Student: The target is the small ribosomal subunit protein uS8m from Pseudogymnoascus, and the binder is an antibody Fv with a heavy and a light chain, each numbered sequentially from its first residue.
Target sequence: MSLVNLANVCSHLQNASRARLGLTSVPASNMILSLSLSLQQSGFLRSVTRGGGQPPPVDALSTYVPEPVTQENVASRRLWLGLKYWNNAPVLSQMAMVSKPTKRIYVDATVIAKLVRGRDAGTVRGLRKPGECIFVSTDRGILEARECVERKIGGMLLCRVL
Starting binder, our first baseline: VH: QVQLVQSGAEVKKPGSSVKVSCKASGGADGFLVVSWVRQAPGQGLEWMGGINSDSGRANYAQKFQGRVTITADESSAYMELSSLRSEDTAVYYCATSNALTIGLGFAYWGQGTLVTVSS VL: DIQMTQSPSTLSASVGDRVTITCRASQNISSYLAWYQQKPGKAPNLLIYKASNLYTGVPSRFSGSGSGTEFTLTISSLQPDDLATYYCQQTFTGWTFGQGTKVEVK

In silico complex, binder last:
Amino acid sequence: MSLVNLANVCSHLQNASRARLGLTSVPASNMILSLSLSLQQSGFLRSVTRGGGQPPPVDALSTYVPEPVTQENVASRRLWLGLKYWNNAPVLSQMAMVSKPTKRIYVDATVIAKLVRGRDAGTVRGLRKPGECIFVSTDRGILEARECVERKIGGMLLCRVL
Amino acid sequence: QVQLVQSGAEVKKPGSSVKVSCKASGGADGFLVVSWVRQAPGQGLEWMGGINSDSGRANYAQKFQGRVTITADESSAYMELSSLRSEDTAVYYCATSNALTIGLGFAYWGQGTLVTVSS
Amino acid sequence: DIQMTQSPSTLSASVGDRVTITCRASQNISSYLAWYQQKPGKAPNLLIYKASNLYTGVPSRFSGSGSGTEFTLTISSLQPDDLATYYCQQTFTGWTFGQGTKVEVK
């Protein structure tokens, strides 16, 4: 999986949130789906739904109960992501890559613990604001930094989300 | 739907090596993590190691560290076990998850590859 | 490393019985536990992930519960198709399987 595709997703979601969209789509892949589910679990997304090139029907949205991606729907081409707003401001306001295709940043859980506490580690700045997250690509999938610390799992730093 | 197809059964002598392949098919967007699990006859399941296909980094169970090498290319993963002994006789499975189960369990399994080590 | 211990090792039950299998972790693994079913000559099938989530296509008579160090798999009414060996697996810091529980017909 190319980090270029993930960088495009970061830019797209940040732009969609700033444009106040309720629903937007990104390409479906296992990595992007895993990141999207992690974003939803961390409270940044309202919903994650597989679909085609067109958005889910409006009447289905009102009755839709979000369900995880399943084996039956893995062939879908797009992920439709529900964006969240609170007090007329986007919940997902910033989303930026930490690793780049030309410089991948791998850390162990000890380094991640420093970042979670707000300490810098090399060129990576620690978490600064309440609700700010770093997502990490691990051998267990994409995990939020605090989960990495709890489970003592390191990996490649993917993106920061606020 | 992901399908994992493994290479065929092998008979090996003690001290040699074996390399088992695992090919994904059925329209998967690639594997994020592919694991290898073995099962000796009449015994339980034993995780050997895995590889993250995005990073190319492999991770191994301590028991197999130094004897196992796990690699991957765009569509396949490979497990090589060296210095074979009779107790390495087992069925070797590749396994992976989907996005729902990643980090939580193995939703997809290959058919298994019997490796017999006998003198 | 985290050790996973299942009990019983073998269980005899009749069709229709409620079957309970337990799995104990050597340390707190939160809810990071999976259950698998394996029939002879076949690869394992995922039944349950993260302690209590039923995987797609698995019959509703299967359920999982527990957190921390003790976990259970329950089959509410045993069917002939459920005669198999069952494995728990910690997914917290590694991929350690329990030793298995064979369910046999009485």
Every structure and every effect on binding discussed here is a computer prediction; none has been measured in the laboratory. First trial: would heavy D54Y, in CDR-H2, hurt how this binder sticks to the target?

Tutor: No, likely no real effect, so the baseline stays as it is. Heavy Asp54 packs against the target's Met31. Tyr54 keeps that contact and adds packing and a hydrogen bond to target Ser137. Nearby, heavy Asn52 also gains a hydrogen bond to Ser137, and heavy Asn59 packs on target Asp139. The contacts look richer, yet they don't explain why the predicted binding fails to improve.

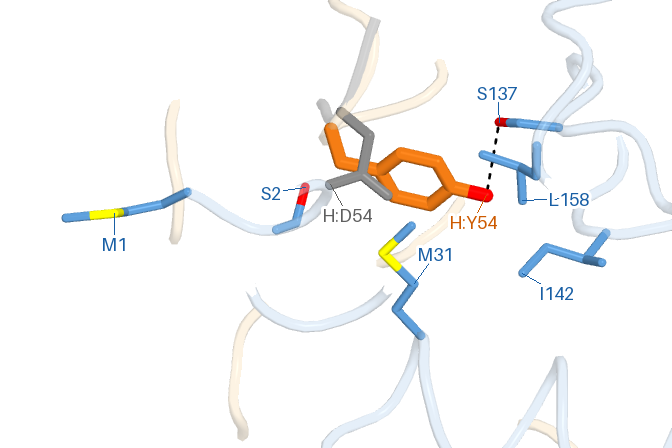
Heavy D54Y in close-up, with the old side chain in gray, the new one in orange and target residues, including Met31 and Ser137, in blue. Throughout, dashed lines are the polar contacts of just the one model drawn; the discussion ignores those that don't recur across predictions.

Student: Next trial, on the same baseline: heavy L100V, in CDR-H3. Is the interaction with the target likely to be reinforced by it?

Tutor: No, likely left as is, and the baseline doesn't change. Heavy Leu100 has no lasting contact with the target, while Val100 packs on target Pro66. Perhaps one small greasy contact is simply too little to matter.

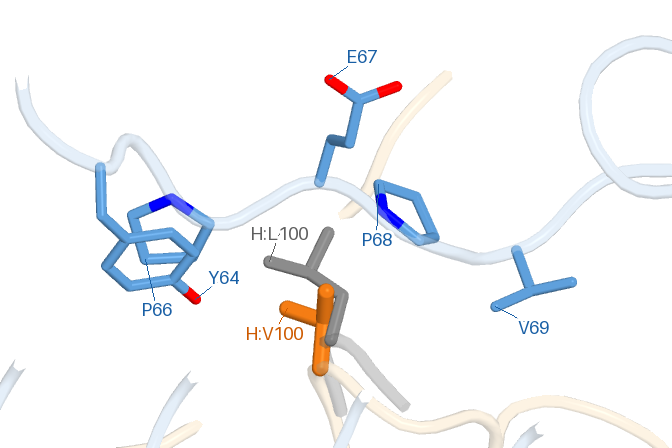
Heavy L100V in close-up, with target residues Tyr64, Pro66, Glu67, Pro68 and Val69.

Student: Suppose heavy V33D, in CDR-H1, were present. Would this binder become a poorer binder of the target?

Tutor: Yes, a far poorer one, by prediction, so Val33 stays. In the baseline, heavy Val33 packs on the target's Asp139. With Asp33, the model can't settle on a reliable placement for the binder. A likely reason is charge: the substitution sets a second negative group near Asp139, where an uncharged side chain had been.

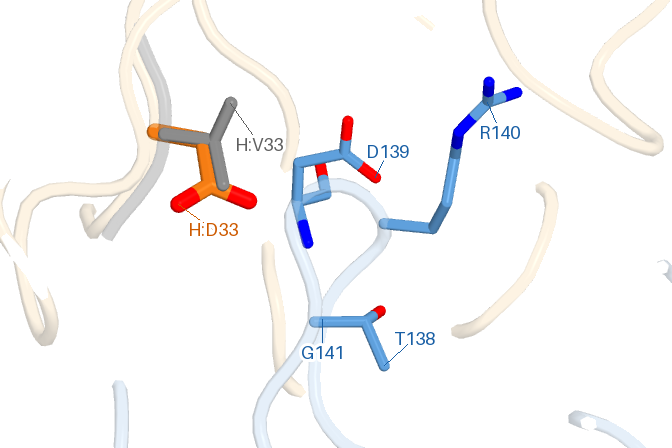
Heavy V33D laid onto the earlier design's pose, with target residues Thr138, Asp139, Arg140 and Gly141.

Student: Now four at once: heavy N59D + heavy Y108W + light T56A + light T91R. They sit in CDR-H2, CDR-H3, CDR-L2 and CDR-L3. Does the set favour binding or disfavour it?

Tutor: Disfavours it, and strongly, according to the prediction; none of the four is kept. Two of the original residues touch the target: heavy Asn59 hydrogen-bonds to Asp139, and light Thr91 makes a backbone hydrogen bond to Arg151. Heavy Tyr108 and light Thr56 have no steady contact. The changed binder has no dependable pose. Like charges may contribute, since Asp59 would face a target aspartate and Arg91 would sit among target arginines. The trial can't say which substitution does the damage.

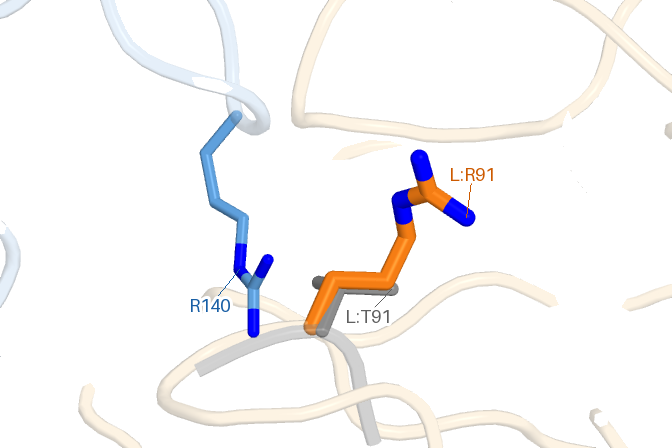
Light T91R, one of the four substitutions, in close-up with target residue Arg140.

Student: I would be grateful to learn whether the light G94S variant, changed in CDR-L3, is expected to keep, gain or lose binding to the target.

Tutor: Likely to keep it, so the baseline stands. The backbone of light Gly94 hydrogen-bonds to target Arg140; with Ser94, only a faint contact with that arginine remains. The predicted binding hardly responds, which suggests that this one hydrogen bond is not essential.

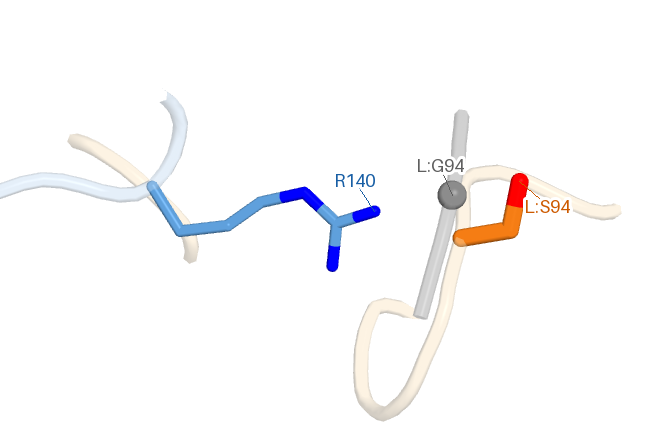
Light G94S in close-up, with target residue Arg140.

Student: Two positions earlier in the same loop, would light F92E hurt how this binder sticks to the target?

Tutor: Yes, it's predicted to hurt badly, and Phe92 is retained. Light Phe92 packs on the target's Glu150 and Arg151, and its backbone hydrogen-bonds to Arg151. With Glu92, no trustworthy pose emerges. Probably the aromatic surface is missed, and the new negative charge is unwelcome beside Glu150, even with Arg151 close by.

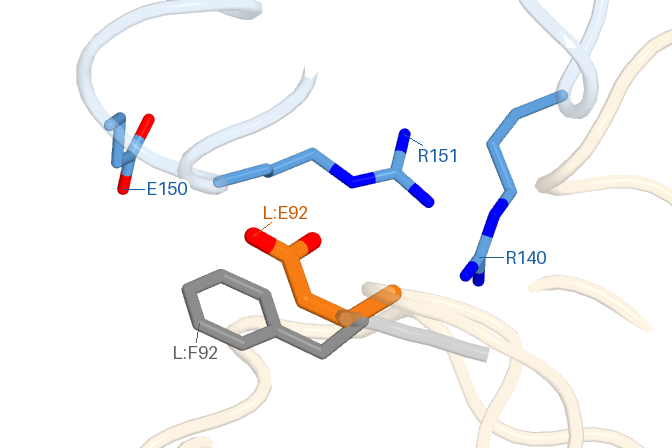
Light F92E laid onto the earlier design's pose, with target residues Arg140, Glu150 and Arg151.

Student: Another set of four: heavy L32V + heavy G103N + light Y32F + light T56S, in CDR-H1, CDR-H3, CDR-L1 and CDR-L2. Is the interaction with the target likely to be reinforced by them?

Tutor: No, likely undermined, so all four are dropped. In the baseline, heavy Leu32 only grazes target Met31, and light Thr56 has no steady contact. Heavy Gly103 does more: its backbone hydrogen-bonds to Arg140 and Arg151. Light Tyr32 hydrogen-bonds to Glu147 and packs on Arg151. The variant's pose is uncertain. One plausible cost is that Phe32 lacks the hydroxyl of tyrosine, but the four changes can't be separated.

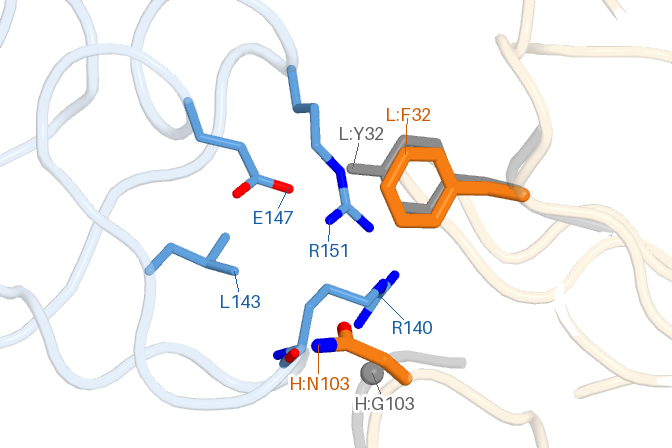
Heavy G103N and light Y32F in close-up, with target residues Arg140, Leu143, Glu147 and Arg151.

Student: Suppose heavy L32Y, in CDR-H1, were present. Would this binder become a poorer binder of the target?

Tutor: No, a better one, by prediction, and Tyr32 joins the baseline. Where heavy Leu32 merely brushes Met31, Tyr32 hydrogen-bonds to target Ser137 and packs on Gly141 and Ile142. Heavy Asn52 gains a hydrogen bond to Ser137 too, and heavy Asn59 packs on Asp139. Tyrosine probably suits this spot because it offers both a broad ring and a polar hydroxyl.

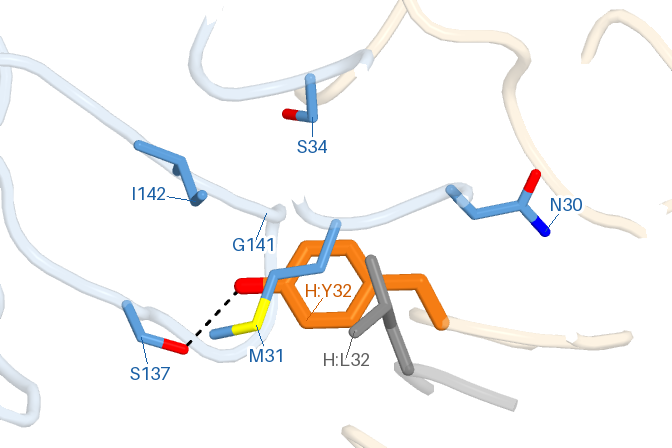
Heavy L32Y in close-up, with target residues Asn30, Met31, Ser34, Ser137, Gly141 and Ile142.

Student: With heavy Tyr32 in place, turn to the other chain's residue 32. Does light Y32D, in CDR-L1, favour binding or disfavour it?

Tutor: Disfavours it, with a large predicted loss, so light Tyr32 stays. In the current baseline it packs on the target's Glu150 and Arg151 and hydrogen-bonds to Glu150. Asp32 leaves the model without a convincing pose. The likely trouble is a small, negative side chain replacing an aromatic one next to a glutamate.

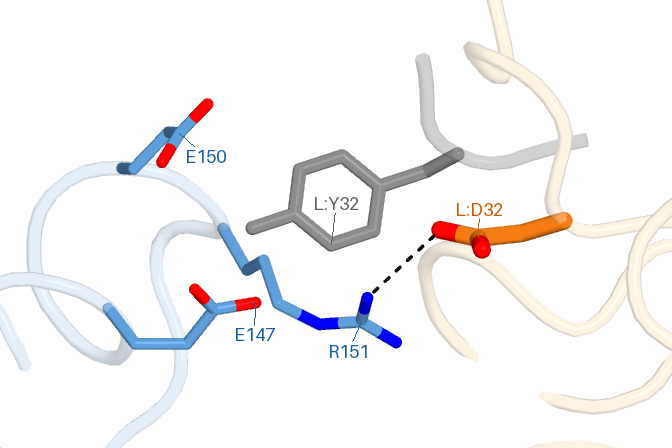
Light Y32D in close-up, with target residues Glu147, Glu150 and Arg151.

Student: Back to heavy position 54. I would be grateful to learn whether the D54L variant is expected to keep, gain or lose binding to the target.

Tutor: Likely to gain binding, so Leu54 enters the baseline. Heavy Asp54 hydrogen-bonds to target Ser2 and packs on Met31. Leu54 packs on Ser2, Leu3, Leu6, Met31 and Met156, and its backbone hydrogen-bonds to Arg104. The binder also shifts: heavy Ser55 and light Gly94 gain contacts, while heavy Asn59, heavy Gly103 and light Phe92 each lose one. The gain probably comes from a greasy side chain meeting a largely greasy patch.

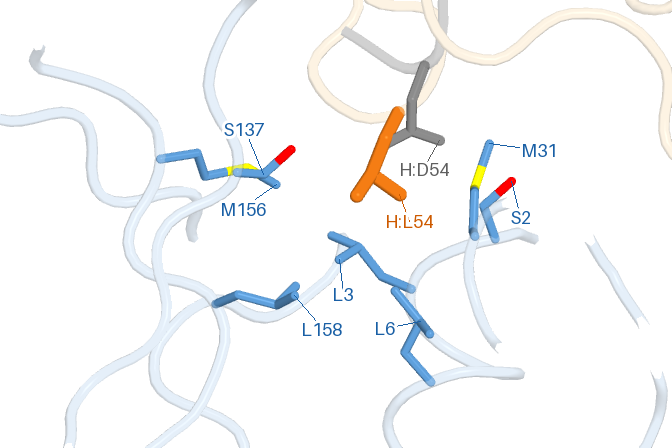
Heavy D54L in close-up, with target residues Ser2, Leu3, Leu6, Met31, Ser137, Met156 and Leu158.

Student: On that new baseline, would heavy I102L, in CDR-H3, hurt how this binder sticks to the target?

Tutor: Yes, it's predicted to hurt, and Ile102 remains. Both side chains pack on target Gly141, so the listed contacts don't account for the loss. The two are equally greasy and differ only in shape, which may be what matters.

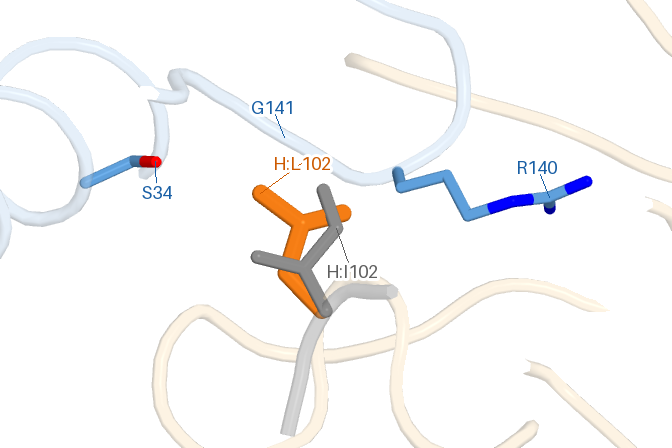
Heavy I102L in close-up, with target residues Ser34, Arg140 and Gly141.

Student: Four heavy-chain substitutions together: A28V + V33I in CDR-H1, S55M in CDR-H2 and A99G in CDR-H3. Is the interaction with the target likely to be reinforced by them?

Tutor: Yes, likely reinforced, and all four are carried forward. The widest change in contacts is at 55. Ser55 packs on target Met156; Met55 packs on Tyr106, Ser137, Thr138, Gly155 and Met156, and keeps the backbone hydrogen bond to Tyr106. Ile33 holds Val33's contact with Asp139 and adds Arg140. Val28 just reaches Asn30 and Val74, whereas Gly99 touches Leu33 less than Ala99 did. Added greasy surface may help, but no single substitution can claim the credit.

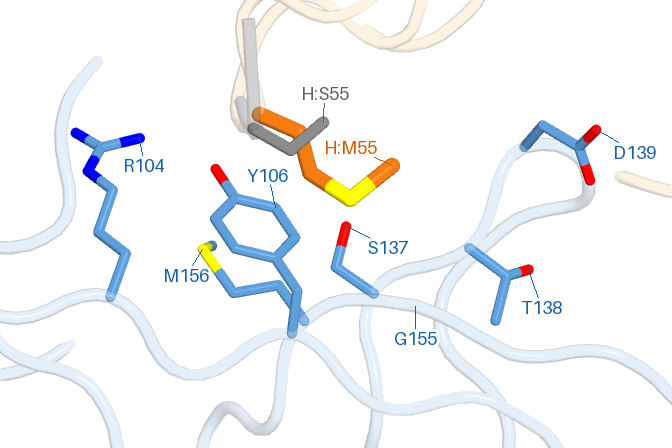
Heavy S55M, one of the four substitutions, in close-up with target residues including Tyr106, Ser137, Thr138 and Met156.

Student: Suppose heavy L54T were now present. Would this binder become a poorer binder of the target?

Tutor: Yes, a far poorer one, by prediction, so Leu54 stays. Of the side chain's contacts with Ser2, Leu3, Leu6, Met31 and Met156, Thr54 keeps only Met31. The backbone hydrogen bond to Arg104 goes, as does one between heavy Gly103 and Arg140. Threonine is smaller and more polar, so it probably covers this greasy patch poorly.

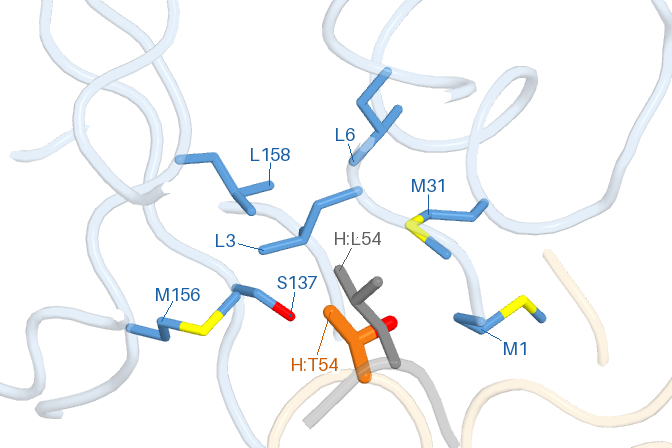
Heavy L54T in close-up, with target residues including Leu3, Leu6, Met31 and Met156.

Student: The next set is heavy N98L + heavy L100V + heavy G103D, all in CDR-H3, + light Y55H in CDR-L2. Does it favour binding or disfavour it?

Tutor: Favours it, according to the prediction, and all four join the baseline. Heavy Leu98 packs on target Asn30, which Asn98 did not touch. Val100 packs on Leu37, Ser38, Gln41 and Ile142, and shares a backbone hydrogen bond with Ile142. Asp103 forms salt bridges with Arg140 and Arg151, in place of Gly103's backbone hydrogen bond to Arg140. Light position 55 has no steady contact before or after. Opposite charges meeting at 103 are a likely help, though the trial doesn't isolate them.

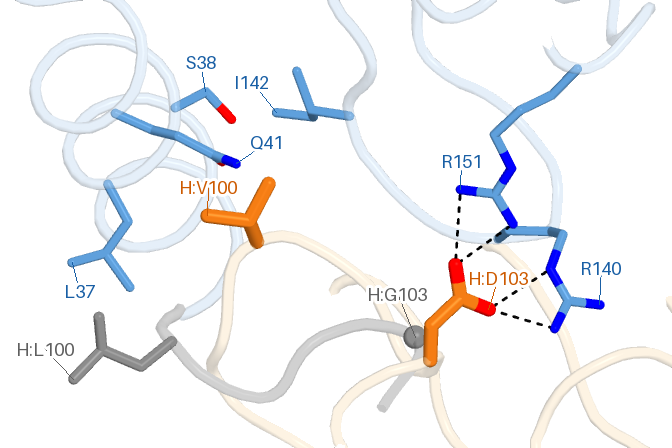
Heavy L100V and G103D, with the old binder laid onto the new pose and target residues Leu37, Ser38, Gln41, Arg140, Ile142 and Arg151.

Student: Which design is the overall best, then?

Tutor: This last baseline, predicted to bind far better than the starting design. It carries heavy A28V + L32Y + V33I + D54L + S55M + N98L + A99G + L100V + G103D and light Y55H.
Final binder: VH: QVQLVQSGAEVKKPGSSVKVSCKASGGVDGFYIVSWVRQAPGQGLEWMGGINSLMGRANYAQKFQGRVTITADESSAYMELSSLRSEDTAVYYCATSLGVTIDLGFAYWGQGTLVTVSS VL: DIQMTQSPSTLSASVGDRVTITCRASQNISSYLAWYQQKPGKAPNLLIYKASNLHTGVPSRFSGSGSGTEFTLTISSLQPDDLATYYCQQTFTGWTFGQGTKVEVK

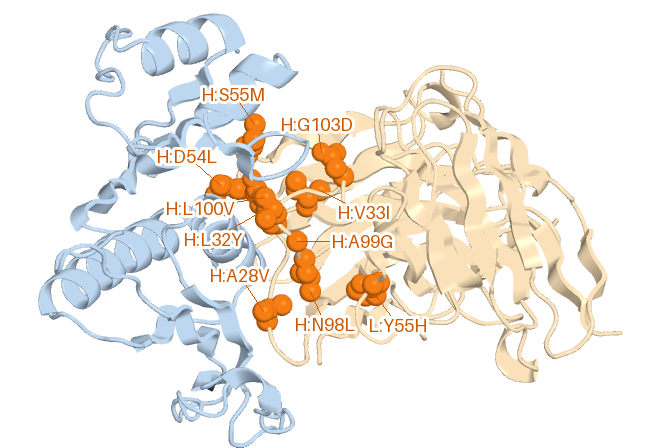
The whole final complex, with the target in pale blue, the binder in pale orange and the side chains that differ from the start as orange spheres.

Student: So what does this target want from a binder?

Tutor: The predictions favour a greasy side chain at heavy 54, over target Leu3, Met31 and Met156. Leucine does well there, aspartate and tyrosine are about equal in the starting design, and threonine is much worse in a later one. Heavy 32 favours tyrosine, which reaches Ser137 and Ile142.

At heavy 33 the predictions favour an uncharged, greasy residue and warn against aspartate near Asp139. Isoleucine at 33 and methionine at 55 both arrive in a helpful group, so their separate worth is unproven. The same doubt covers aspartate at heavy 103, though a negative charge makes sense between Arg140 and Arg151. Heavy 100 depends on its setting: valine does nothing alone in the starting design, but makes many contacts in the final one. Heavy 102 favours isoleucine over leucine.

On the light chain, keep the aromatic residues at 32 and 92, and avoid negative charge at either, close to Glu150. Light 94 tolerates serine. Above all, match charge and greasiness to the target residues nearby, and don't count on extra contacts alone to improve binding.